# A minibinder interface on an Immunity protein 35 domain-containing protein

This site posed the problem of covering exposed aromatic and aliphatic side chains while accommodating the charges scattered around them, many on loops. The target was an Immunity protein 35 domain-containing protein from Flavobacteriales, possibly a single domain of it, and the binder was an 81-residue minibinder. All structures and binding outcomes described here were computed, and none came from an assay.

Target sequence: MAISKKGLRKIIVENHKFYWKFSGKIIVTSEEIKNGHLTVDFGWYDIWLYVNDKENRPPDFEPKIVTPKFVSESISYALNQGWEEGKALLEFRNGNYTMNK

Starting binder sequence: SERRREAVEILRETVEAMAKEGFVPPSALEKADKEIREAKSPEAIVVLAVKWAHDNAPKDAPEVYKVLYRGVKLLQRWEAQ

Backbone model:
Amino acid sequence: MAISKKGLRKIIVENHKFYWKFSGKIIVTSEEIKNGHLTVDFGWYDIWLYVNDKENRPPDFEPKIVTPKFVSESISYALNQGWEEGKALLEFRNGNYTMNK
Amino acid sequence: SERRREAVEILRETVEAMAKEGFVPPSALEKADKEIREAKSPEAIVVLAVKWAHDNAPKDAPEVYKVLYRGVKLLQRWEAQ
């Protein structure tokens, strides 16, 4: 899935330019990776729902701040795992990455 | 009470962080102080802090969410007691 550059933040990782945004998951695109689209699912949960919908809370919820450093680390991991083109899904759980396509 | 004091810190710090980032006017703290006086429980005060961010801040607002996540941890601690 291609996304527009509107509302995206720029980030440089390993001398390559990427664009990213966060909307429950981190979405990464690149003009330098053919059809490049990386999704990072780190288990985000909306604390508005957490405080107002107690019966549907995820167990053992541990909130995480989305920072440019985390985004950069996620992109670097995907590159090191062979993300060269197309779509990739990266999951981050309990401090560990797992990459799927 | 101690829970109330902790909750008040969360709400006030949340609104202060939002004002510093320009998400709300500086006068927002006066409204928050009125809500604190009217709140029926420490838990309600923490929920108010989350509501302030829900209504006024982007999801990617690290300085606001650092405070709010402390608030969520308070709720978790209180519920475990």

Initially, binder helix 3 lay against target I47, W48 and V51, the following loop met target R9, F22, W44 and D46, and helix 4 ran past target I47, Y50, R57 and the loop around P63. Each design was built on and compared with the template, the best sequence up to that point.

## Helix 4 and the preceding loop

Design 1 changed Y to L at position 65 and Y to R at position 69, and was predicted to bind better. Binder L65 contacted target I65 instead of I47. Binder R69 kept the tyrosine's contacts with target P63 and I65, gave up I47 and K64, and hydrogen-bonded to the P63 backbone. Arginine's long stem and polar tip may suit this exposed loop, although neither mutation was tested alone. This design became the template.

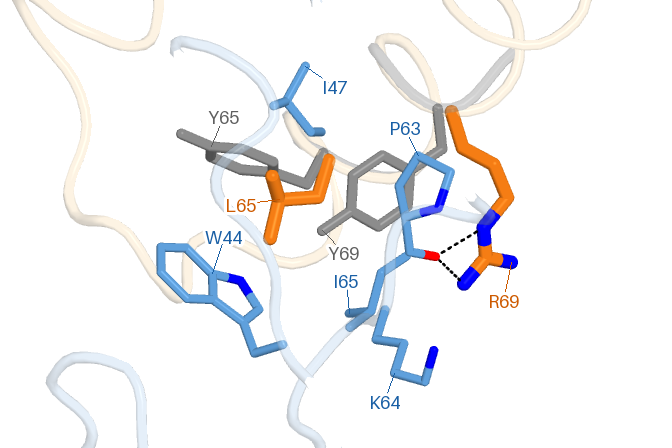
Binder Y65L and Y69R near target I47, P63 and I65, with old side chains in gray, new ones in orange and target residues in blue. These views use one predicted model apiece and draw its polar contacts as dashes; the text follows the consensus of the predictions, so the two can differ.

In design 2, K to E at position 59 and D to P at position 60 had a strongly negative predicted effect. No reliable binding geometry emerged. Binder K59 and D60 had formed salt bridges with target D46 and R9, respectively, and neither replacement had the charge to preserve its pairing. The template was retained.

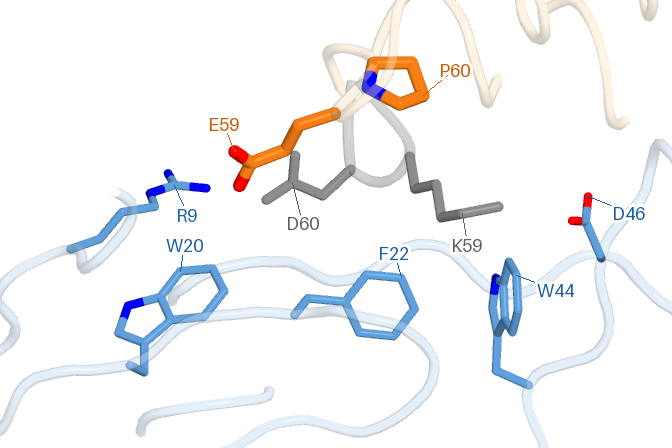
Binder K59E and D60P, overlaid on the earlier pose, near target R9, F22, W44 and D46.

Design 3, with R to I at position 69 and Q to E at position 76, was expected to be a much weaker binder and was discarded. Its placement was uncertain. Binder R69 had hydrogen-bonded to the target P63 backbone, and Q76 to target Y50 and the F61 backbone. Neither new side chain ordinarily donates hydrogen bonds, a possible cause.

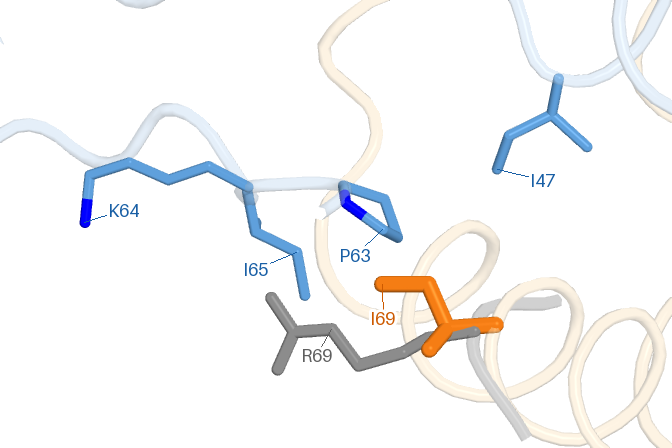
Binder R69I beside target P63, K64 and I65.

Design 4 combined D to I at position 60 with K to M at position 66. The modelled interface deteriorated sharply, leaving no dependable pose, and the pair was dropped. Binder K66 had only grazed target I65, so removing the charge that paired with target R9 seemed the likelier cause.

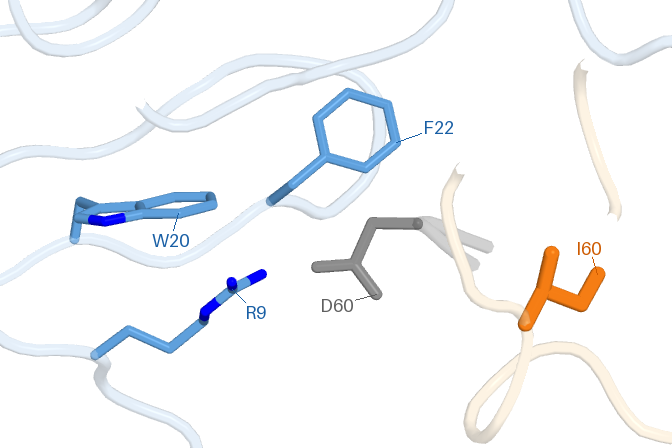
Binder D60I, overlaid on the earlier pose, near target R9, W20 and F22.

## The loop beside target F22 and W44

With K to Y at position 59 and L to Y at position 65, design 5 was predicted to bind far better and became the template. Binder Y59 kept the lysine's contacts with target F22 and W44 and replaced the D46 salt bridge with packing and a hydrogen bond, as befits a ring bearing a hydroxyl. The restored binder Y65 spanned target I47 and I65, whereas leucine had reached only I65. Binder D60 also gained target W20 and V66, and binder P62 gained T67, although R69 lost its backbone hydrogen bond. Either tyrosine, or both, could have accounted for the gain.

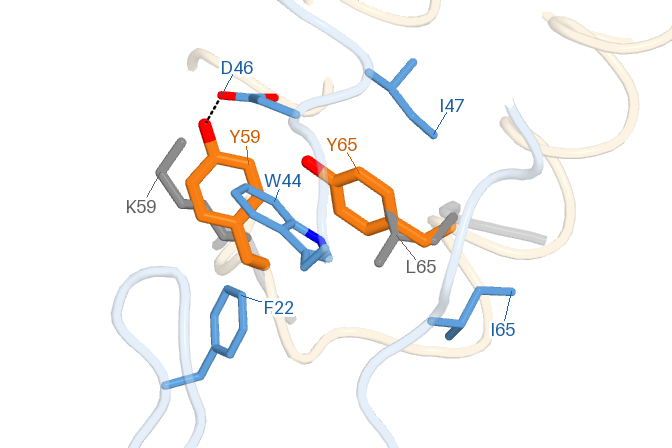
Binder K59Y and L65Y with target F22, W44, D46, I47 and I65.

Design 6 introduced Y to F at position 59 and L to I at position 68, a pair predicted to be highly deleterious and not adopted. The pose shifted. Lacking the hydroxyl, binder F59 left target W44 and D46 and lay against W20, F22 and V66. Binder position 68 exchanged a marginal contact with target I47 for one with P63. Either change might have prompted the movement.

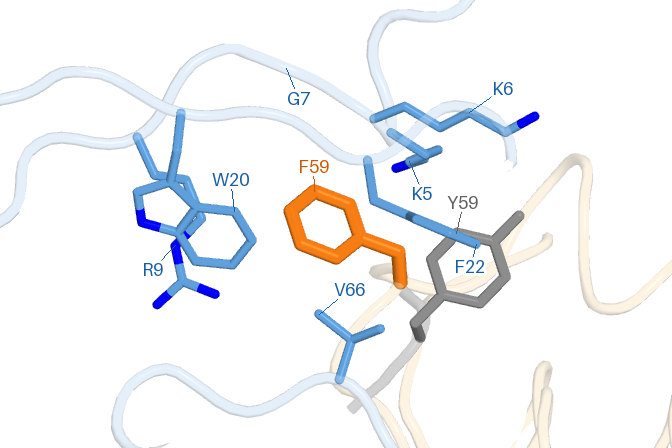
Binder Y59F near target W20, F22 and V66, with the old binder overlaid on the new pose.

## Helix 4 along the target's P63 loop

Design 7 carried Y to R at position 65 and R to L at position 69. The predicted effect was strongly negative, and the template stood. The binder could not be placed with confidence. The mutations put a charge where a ring had covered target I47 and I65, and shortened the side chain lying over target P63 and I65, both plausible costs.

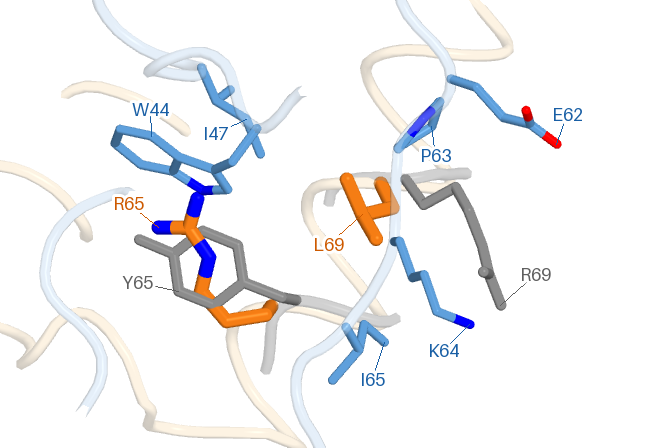
Binder Y65R and R69L near target I47, P63 and I65.

In design 8, P to A at position 62 and K to R at position 73 were predicted to be neutral and were not carried forward. Binder A62 only brushed target I65, V66 and T67, where proline had rested on T67. Binder R73 preserved the lysine's salt bridge with target E62, consistent with a conservative exchange.

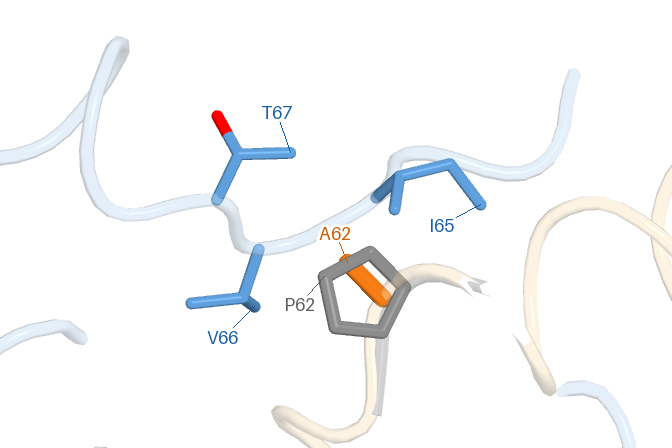
Binder P62A beside target I65, V66 and T67.

Design 9, bearing V to L at position 47 and R to F at position 69, was predicted to bind much worse and was set aside. Binder L47 still touched target V51, but F69 contacted target E62 and P63 instead of P63 and I65. Binder Y65 lost target I65, V72 lost P63, and Q76 lost its bond to the F61 backbone, suggesting that helix 4 sat less snugly.

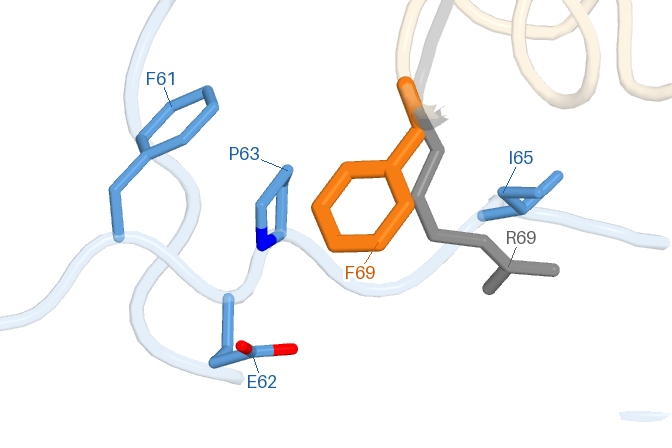
Binder R69F near target E62, P63 and I65.

For design 10, V to S at position 72 and E to K at position 79 yielded what was expected to be a far weaker binder, which was not kept. No trustworthy pose was obtained. Binder V72 had nestled among target I47, Y50, F61 and P63, a poor environment for polar serine. Lysine reversed the charge that had paired with target R57, so both mutations were plausibly costly.

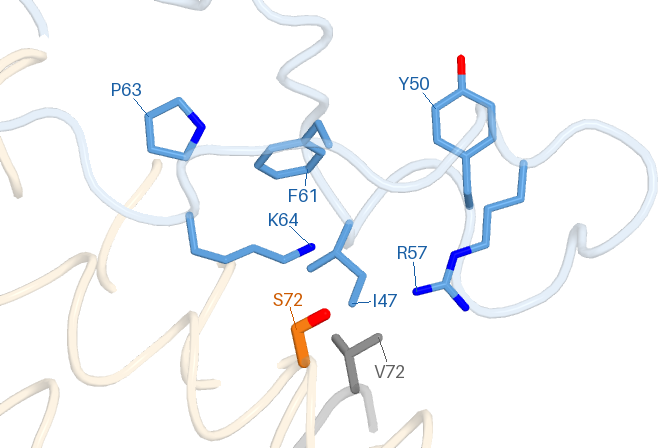
Binder V72S among target I47, Y50, F61 and P63.

## The loop and its flanking helices

Design 11 paired Y to A at position 59 with K to Y at position 73. Predicted binding was essentially unchanged, and the template remained. Binder A59 retained only target F22, which D60 now also touched. Binder Y73 replaced the salt bridge to target E62 with packing and a hydrogen bond. These gains may have compensated, but the bond to target D46 was evidently dispensable in this combination.

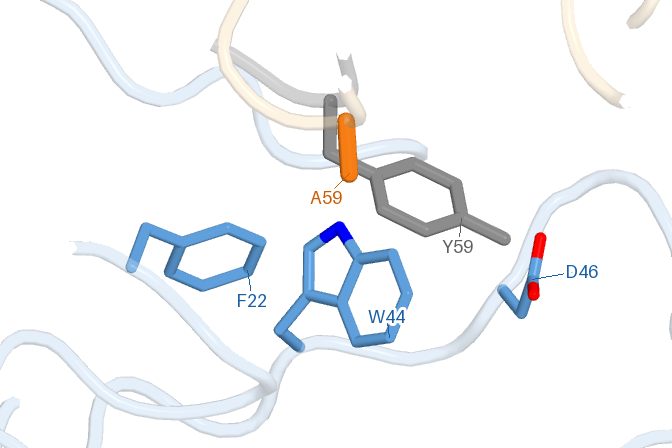
Binder Y59A beside target F22, W44 and D46.

After Y to H at position 59 and R to L at position 69 in design 12, the modelled interface deteriorated greatly, and neither mutation was kept. Binder H59 made no persistent contact, D60 lost target W20 and V66, and binder P62 lost T67. Binder L69 still covered target P63 and I65 and added I47, so the visible damage centred on the binder's loop.

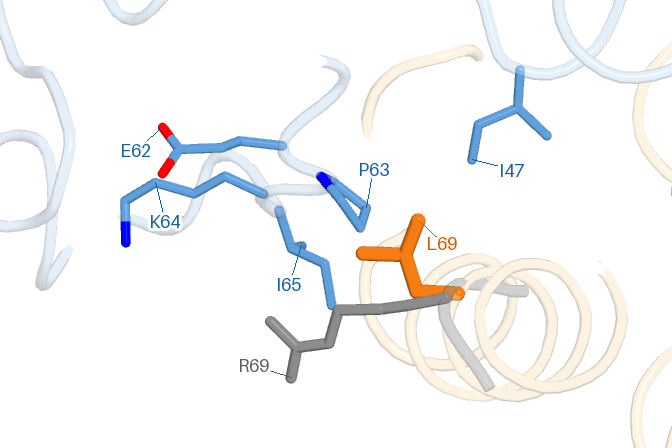
Binder R69L near target I47, P63 and I65.

Design 13 changed H to M at position 54 and Y to E at position 59. It was predicted to bind far worse and was abandoned. Its pose was unresolved. The mutations removed the binder rings that had contacted target W48 and the F22/W44 pair, and glutamate may also have been repelled by target D46.

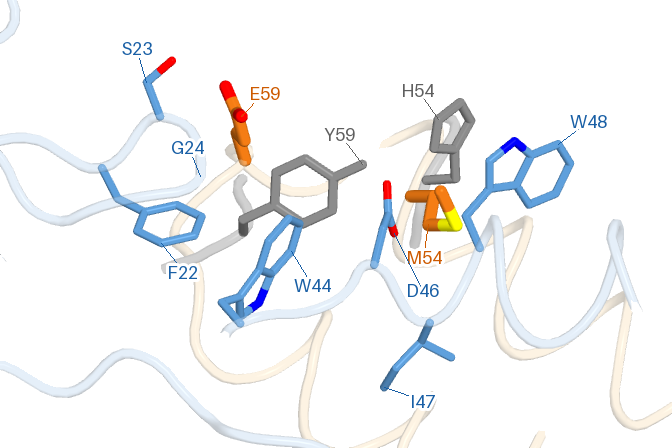
Binder H54M and Y59E, overlaid on the earlier pose, near target F22, W44, D46 and W48.

In design 14, V to L at position 50 and D to F at position 60 were predicted to be strongly deleterious, leaving the template in place. Binder L50 kept target I47, W48 and V51. Binder F60 spread across target R9, W20, V66, T67 and P68 but could not form the R9 salt bridge, and binder Y59 lost target D46. Broader packing apparently did not offset these polar losses.

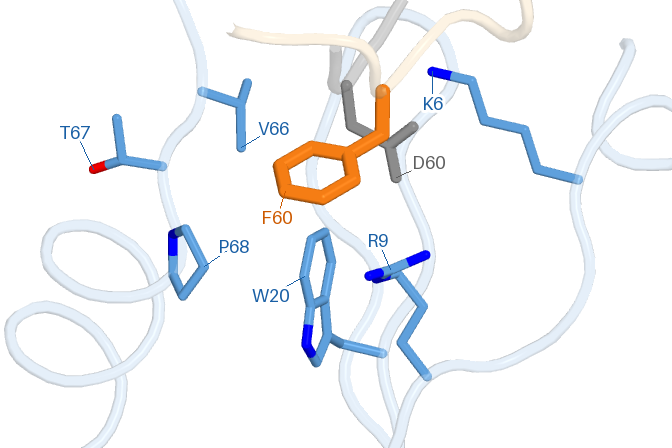
Binder D60F with target R9, W20, V66, T67 and P68.

Design 15, with A to L at position 53 and Y to E at position 59, had a large negative predicted effect and was rejected. Binder position 53 made no lasting target contact in either form. Binder E59 kept target F22 and hydrogen-bonded to the G24 backbone but left W44 and D46, perhaps through repulsion by the latter. Binder R69 gained a salt bridge to target E62, while binder D60, P62 and Y65 each lost a contact.

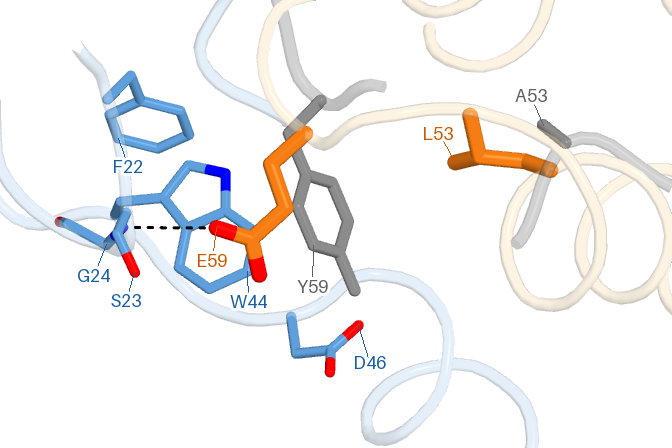
Binder A53L and Y59E, shown with target F22, G24, W44 and D46.

Design 16 made the mutations P to D at position 62 and V to I at position 72, which were predicted to be neutral and were not adopted. Binder D62 still touched target T67, and I72 kept all of valine's partners, suggesting room for a slightly larger aliphatic group.

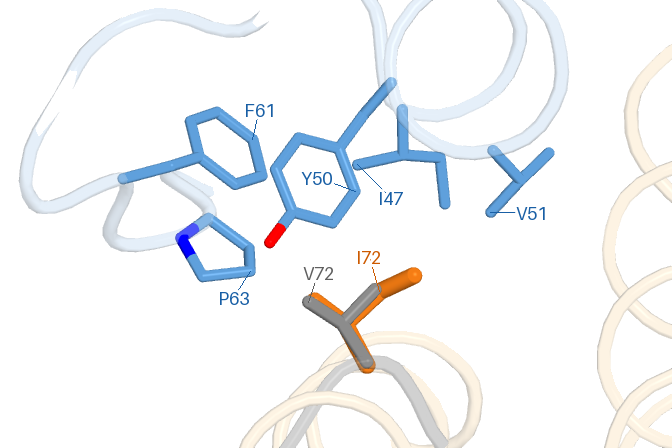
Binder V72I among target I47, Y50, F61 and P63.

## The assembled interface

Design 5 was the best overall, with a confidently modelled interface and much stronger predicted binding than the start. Its net mutations were K to Y at position 59 and Y to R at position 69.

Final binder sequence: SERRREAVEILRETVEAMAKEGFVPPSALEKADKEIREAKSPEAIVVLAVKWAHDNAPYDAPEVYKVLRRGVKLLQRWEAQ

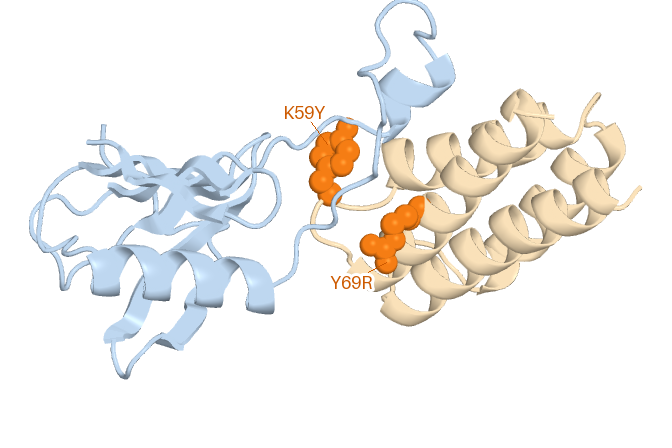
The final complex, with the target in pale blue, the binder in pale orange and side chains differing from the start as orange spheres.

Because mutations came in pairs, individual preferences remained inferences. The predictions favored a nonpolar centre: binder V47, V50, K51 and H54 against target I47, W48 and V51, Y65 across target I47 and I65, and valine or isoleucine at position 72 beside target Y50 and F61. Around it, they favored binder Y59 against target F22, W44 and D46, D60 paired with R9, R69 along P63, Q76 bonded to Y50 and the F61 backbone, and E79 paired with R57. Binder positions 62 and 73 tolerated change, and alanine at 59 was tolerated alongside Y73.

The predictions argued against glutamate at binder position 59, nonpolar replacements at 60 or 69, and serine at 72 combined with charge reversal at 79. Phenylalanine and histidine at 59 also appeared only in designs predicted to bind much worse, so an aromatic ring alone did not seem sufficient.